Client: The target is a YezG family antitoxin from Pseudomonas sp. GD03985: MTPKIEESYREIAISVYNELPEIGWKKAVYTYQVICGYSSQNGYFLSSEGQRSKTFVIDGAGFDALLQLRDEMAAQHASGQAWYTANFSLTPDGKFNFDFDYDHLPTFDIMPDPEDWLEEFKKYPRPELQAQIQDWIDGRVPDKDWRLLVERLEQLASH

The starting minibinder is: DSVDIDVRIARAEDGDELVVTVTYERDEGGDILTVTIRLASEDAELLREAAEDAEEEVGMEIVEETDDVVILRAEIDEETLREFLRRYRLFRQ

How does it sit?

Consultant: Every structure and binding verdict here comes from computation, not experiment. The binder's first strand rests Ile9 against target Tyr38. On its second strand, Tyr24 and Arg26 engage target Asp109. Its second helix covers target Ile110, with Arg82 and Arg86 pairing with target Asp113, and Arg89 with target Asp116.

Client: What happens when binder isoleucine 9 goes to valine, alanine 12 to arginine and arginine 82 to phenylalanine?

Consultant: Predicted binding is far weaker, with no reliable pose. Phenylalanine cannot reproduce Arg82's salt bridge or its hydrogen bond to the target Met111 backbone. That may matter, but shortening Ile9 or charging loop position 12 could contribute.

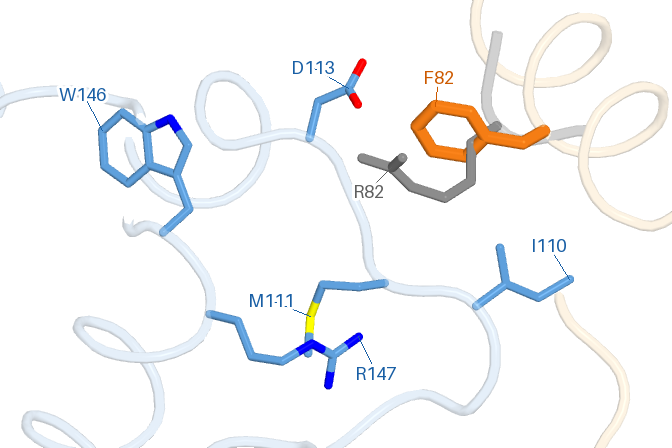
Arginine 82 to phenylalanine, old side chain gray and new orange, with target Ile110, Met111, Asp113 and Trp146 in blue. These views use one predicted model apiece and draw its polar contacts as dashes; a bond that most other predictions lack is treated as absent in the text.

Client: And valine 7 to leucine with tyrosine 24 to leucine?

Consultant: This is a poorer predicted binder, and its placement is uncertain. Val7 only grazes target Ser40, whereas Tyr24 lies against target Ile110 and hydrogen-bonds to Asp109. Losing that hydroxyl is one possible cause.

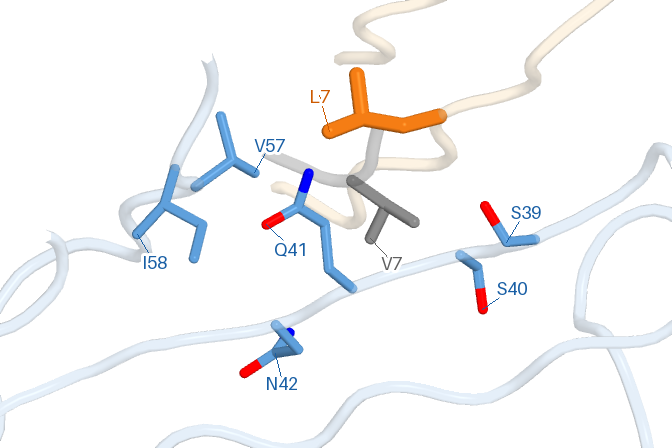
Valine 7 to leucine, overlaid on the earlier pose, near target Ser40 and Gln41.

Client: What about aspartate 4 to alanine, aspartate 6 to asparagine, arginine 8 to isoleucine and threonine 21 to methionine?

Consultant: The set is predicted to be advantageous, giving the best design so far. On the first strand, Asn6 and Ile8 replace glancing contacts with packing against target Tyr38. Ala4 has no steady partner, and second-strand Met21 brushes target Val57. Shedding two carboxylates may also suit this acidic target.

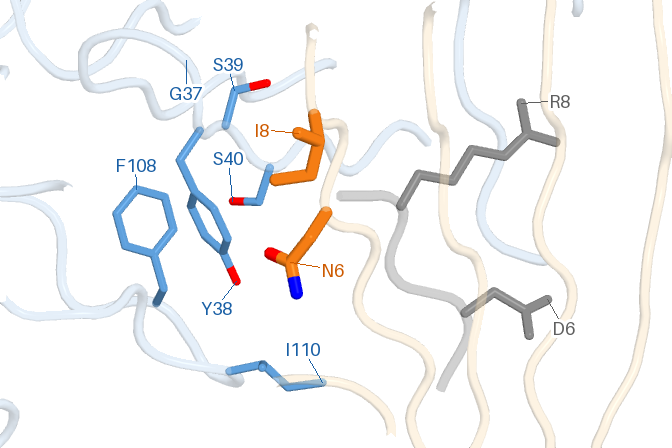
Aspartate 6 to asparagine and arginine 8 to isoleucine near target Tyr38, with the old binder overlaid on the new pose.

Client: From there, arginine 26 to tyrosine and arginine 38 to lysine?

Consultant: The predicted effect is negative. Third-strand Lys38 preserves a salt bridge to target Asp59, but Tyr26 loses the one to target Asp109, the likelier cost. Binder Arg82 also loses its bond to target Met111.

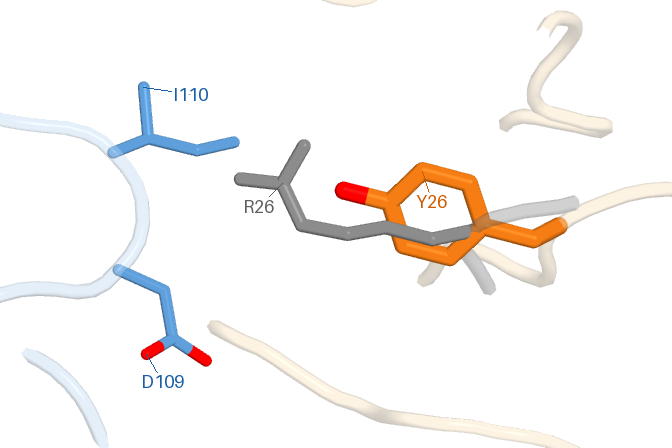
Arginine 26 to tyrosine beside target Asp109 and Ile110.

Client: How about alanine 4 to glycine, valine 7 to alanine, arginine 86 to lysine and glutamine 93 to aspartate?

Consultant: They are predicted to be tolerated, scoring about the same, and are not kept. Position 7 gives up a backbone bond to target Ser39 and packing against Phe63, position 86 its salt bridge, and Arg82 its bond to target Met111. Positions 4 and 93 remain unengaged. The contacts don't explain the unchanged result.

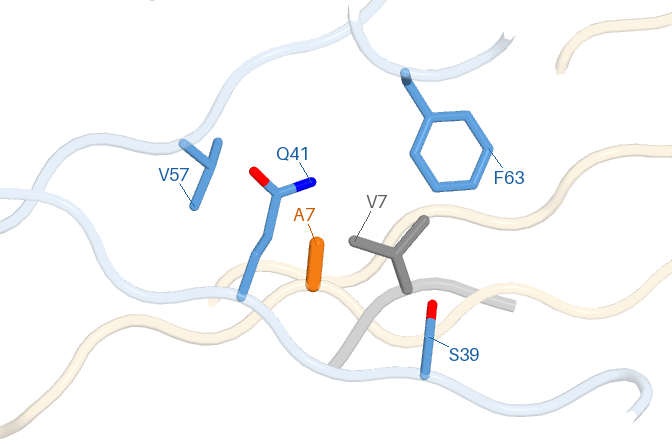
Valine 7 to alanine near target Ser39 and Phe63.

Client: Isoleucine 8 to asparagine, tyrosine 24 to phenylalanine and arginine 38 to tyrosine?

Consultant: That variant is inferior by the score. Packing against target Tyr38 fades, while the hydrogen bond to target Asp109 and the salt bridge to target Asp59 disappear. Any of these losses could be responsible.

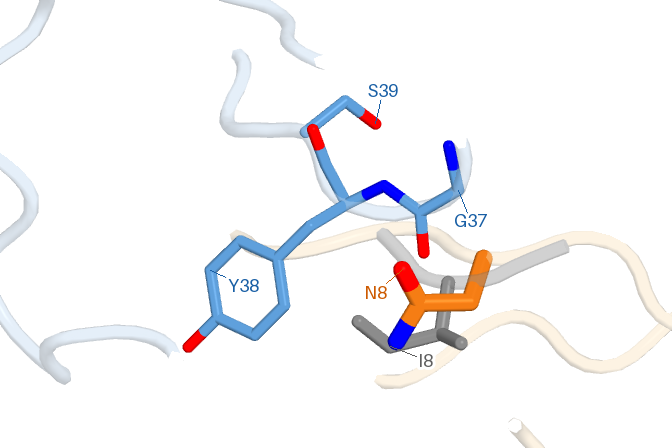
Isoleucine 8 to asparagine beside target Gly37, Tyr38 and Ser39.

Client: What of threonine 23 to valine with arginine 38 to lysine?

Consultant: Predicted binding is stronger, and both edits carry forward. Lys38 still pairs with target Asp59, and second-strand Val23 now skims target Val57. A nonpolar neighbor may suit that valine, though so light a contact explains little.

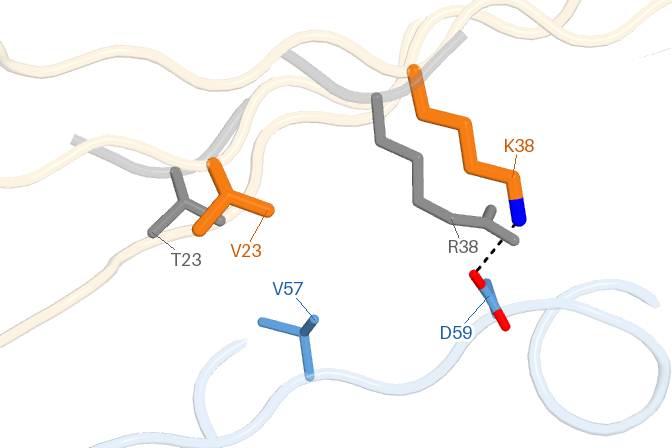
Arginine 38 to lysine and threonine 23 to valine near target Val57 and Asp59.

Client: And arginine 26 to glutamine, leucine 33 to isoleucine and arginine 89 to glutamine?

Consultant: This round is predicted to be severely damaging, leaving no dependable pose. Third-strand Leu33 hardly reaches target Ile110, so the likelier problem is neutralizing arginines that pair with target Asp109, Asp113 and Asp116.

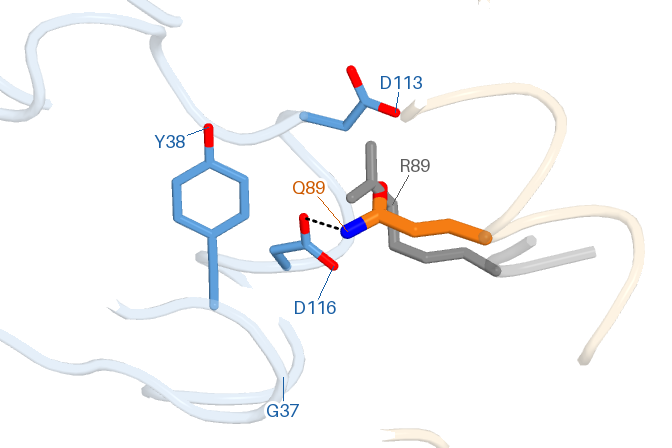
Arginine 89 to glutamine with target Asp113 and Asp116.

Client: Valine 19 to arginine and arginine 89 to lysine?

Consultant: It is a better predicted binder and becomes the best design so far. On the second strand, Arg19 trades a faint touch on target Phe63 for a salt bridge with target Asp64. That plausibly supplies the gain, since Lys89 retains the arginine's partners.

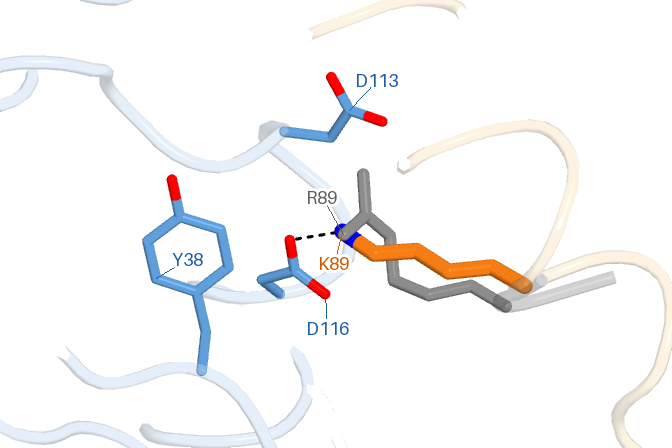
Arginine 89 to lysine with target Tyr38, Asp113 and Asp116.

Client: What about valine 3 to threonine, isoleucine 5 to leucine, asparagine 6 to glutamate and glutamate 78 to tryptophan?

Consultant: The predicted effect is strongly negative. In the best design so far, the first strand has by now changed register, with Ala4 and Asn6 bonding to the backbone of target Gln41 and Ser39. These edits shift the pose, handing those bonds to Leu5 and Val7 and moving Glu6 against target Tyr38. Thr3 meets target Thr55, and helical Trp78 forfeits a salt bridge to target Arg147. No single cause is isolated.

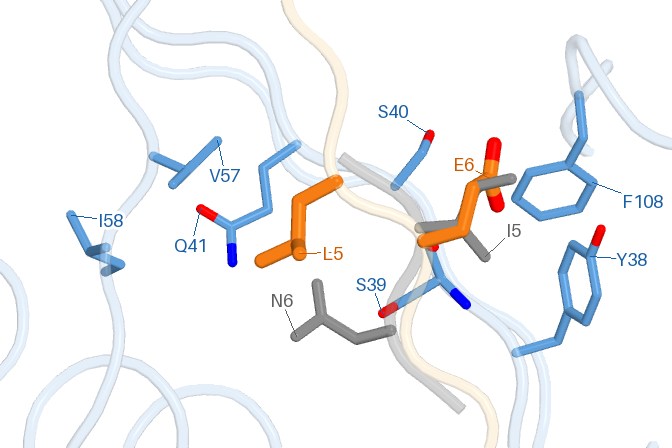
Asparagine 6 to glutamate and isoleucine 5 to leucine near target Tyr38, Gln41 and Val57.

Client: Asparagine 6 to aspartate with lysine 89 to arginine?

Consultant: Predicted binding is weaker. Position 89 keeps its salt bridges, but Asp6 loses hydrogen bonds to target Ser39 and Gln41 and packing against Phe63. This suggests the neutral amide fits better than a carboxylate.

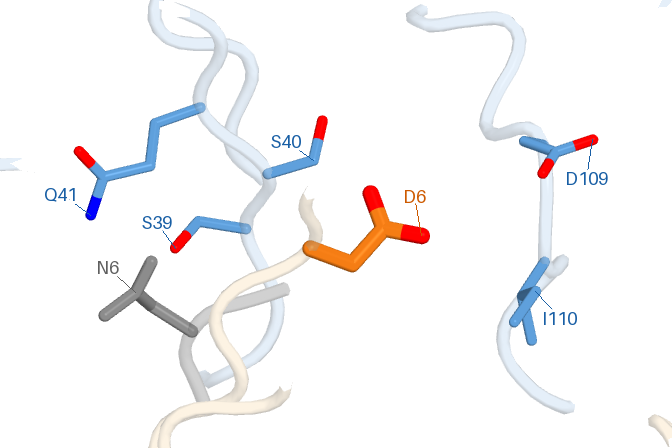
Asparagine 6 to aspartate near target Ser39 and Gln41, with the old binder overlaid on the new pose.

Client: How do aspartate 1 to serine and methionine 21 to lysine fare?

Consultant: They give a poorer predicted binder. At the binder's tip, Ser1 swaps a salt bridge with target Arg52 for a hydrogen bond to target Thr55. Lys21 leaves target Val57 to pair with Asp59. The new contacts apparently don't repay the losses.

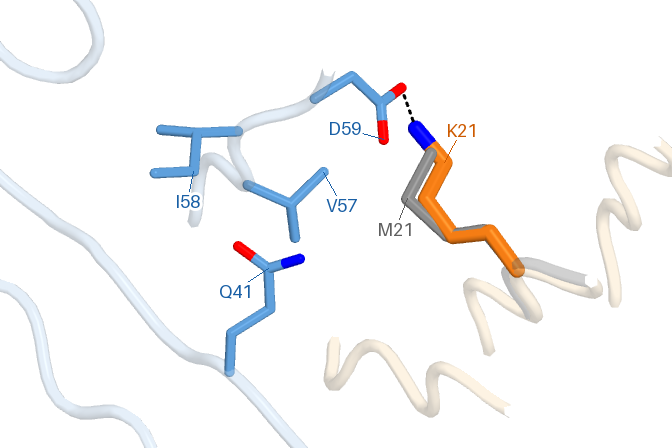
Methionine 21 to lysine near target Val57 and Asp59.

Client: Asparagine 6 to histidine and arginine 82 to histidine?

Consultant: The pair is predicted to be damaging. His6 abandons asparagine's hydrogen bonds to lie against target Tyr38, Ser40, Phe108 and Ile110. His82, probably uncharged, holds target Asp113 by a hydrogen bond instead of a salt bridge. A new bridge from binder Arg92 to target Asp116 seems insufficient compensation.

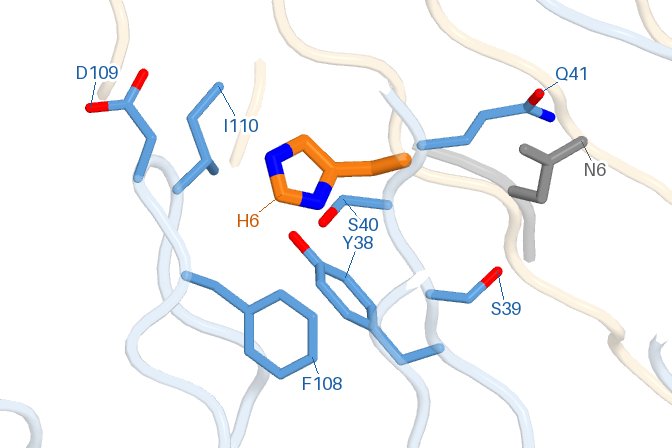
Asparagine 6 to histidine among target Tyr38, Ser40, Phe108 and Ile110.

Client: And alanine 4 to leucine with methionine 21 to valine?

Consultant: That is far inferior by the score. Leu4 leaves target Gln41 and Val57 for Asp109, and Val21 scarcely reaches target Val57. Further along, Asn6 and Ile8 lose hydrogen bonds to target Gln41 and Gly37. Bulk at position 4 may disrupt the strand pairing.

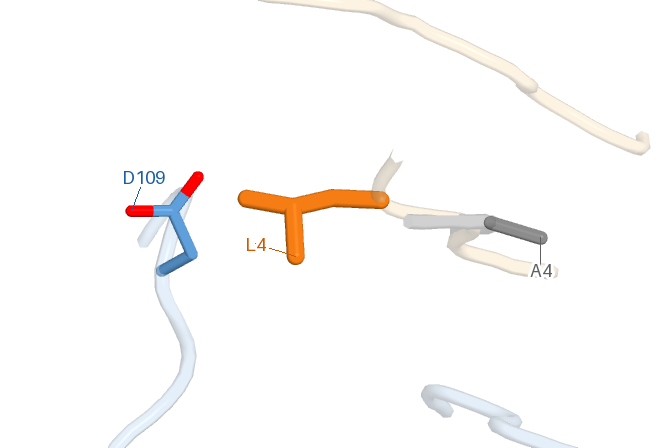
Alanine 4 to leucine near target Asp109, with the old binder overlaid on the new pose.

Client: Methionine 21 to histidine and lysine 89 to histidine?

Consultant: Their predicted effect is negative. His21 moves from target Val57 to Asp59, and His89 rests against target Glu115 without lysine's salt bridges. Asn6 also loses its bond to target Gln41. Both lost packing and lost charge could matter.

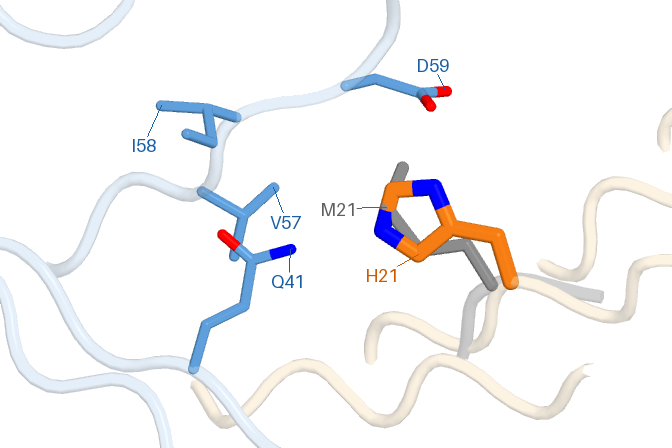
Methionine 21 to histidine near target Val57 and Asp59.

Client: What about valine 3 to glutamate, isoleucine 5 to leucine and leucine 46 to tryptophan?

Consultant: The variant is superior by the score, and the edits are kept. The contacts don't explain why: Leu5 stays against target Tyr38, Glu3 sits near the like-charged target Asp109, and position 46, in the first helix, still has no steady target contact.

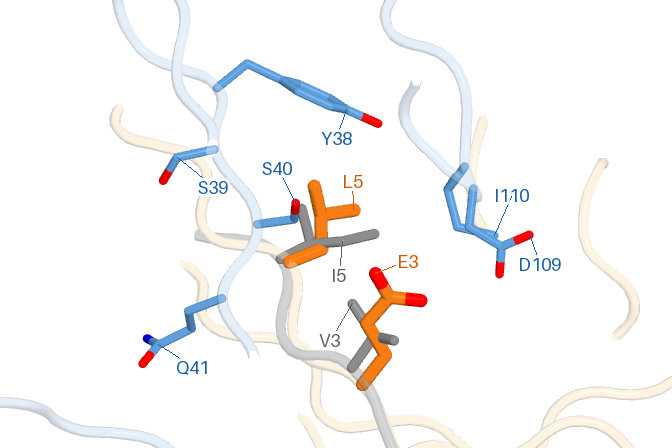
Isoleucine 5 to leucine and valine 3 to glutamate near target Tyr38 and Asp109.

Client: Which design is best overall?

Consultant: That one, a far better predicted binder than the start, with a confidently modelled interface: DSEALNVIIARAEDGDELRVMVVYERDEGGDILTVTIKLASEDAEWLREAAEDAEEEVGMEIVEETDDVVILRAEIDEETLREFLRRYKLFRQ

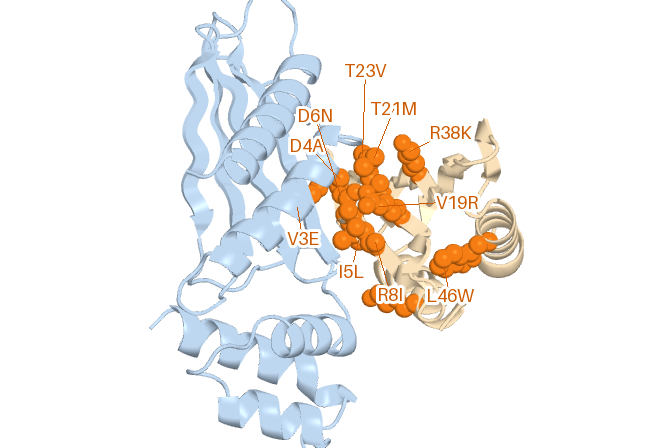
The final complex, target pale blue and binder pale orange, with side chains that differ from the start as orange spheres.

Client: So what does this target want?

Consultant: The predictions favor a binder strand whose Ala4, Asn6 and Ile8 pair with the backbone of target Gln41, Ser39 and Gly37. That suggests a small residue at 4, a neutral amide at 6, and a hydrophobic one at 8 for target Phe63 and Leu67. Nonpolar Leu5 and Val7 cover target Tyr38, and Met21 covers target Val57.

Around this, they favor positive side chains facing the target's aspartates: binder Arg19 to Asp64, Lys38 to Asp59, Arg26 to Asp109, Arg82 and Arg86 to Asp113, and Lys89 to Asp113 and Asp116. Binder Tyr24 adds a hydrogen bond to target Asp109. Because edits come in groups, individual rules remain inferences, but the predictions argue against enlarging position 4, making 6 acidic, replacing Met21 or Tyr24, or removing the positive charge at 26, 82 or 89.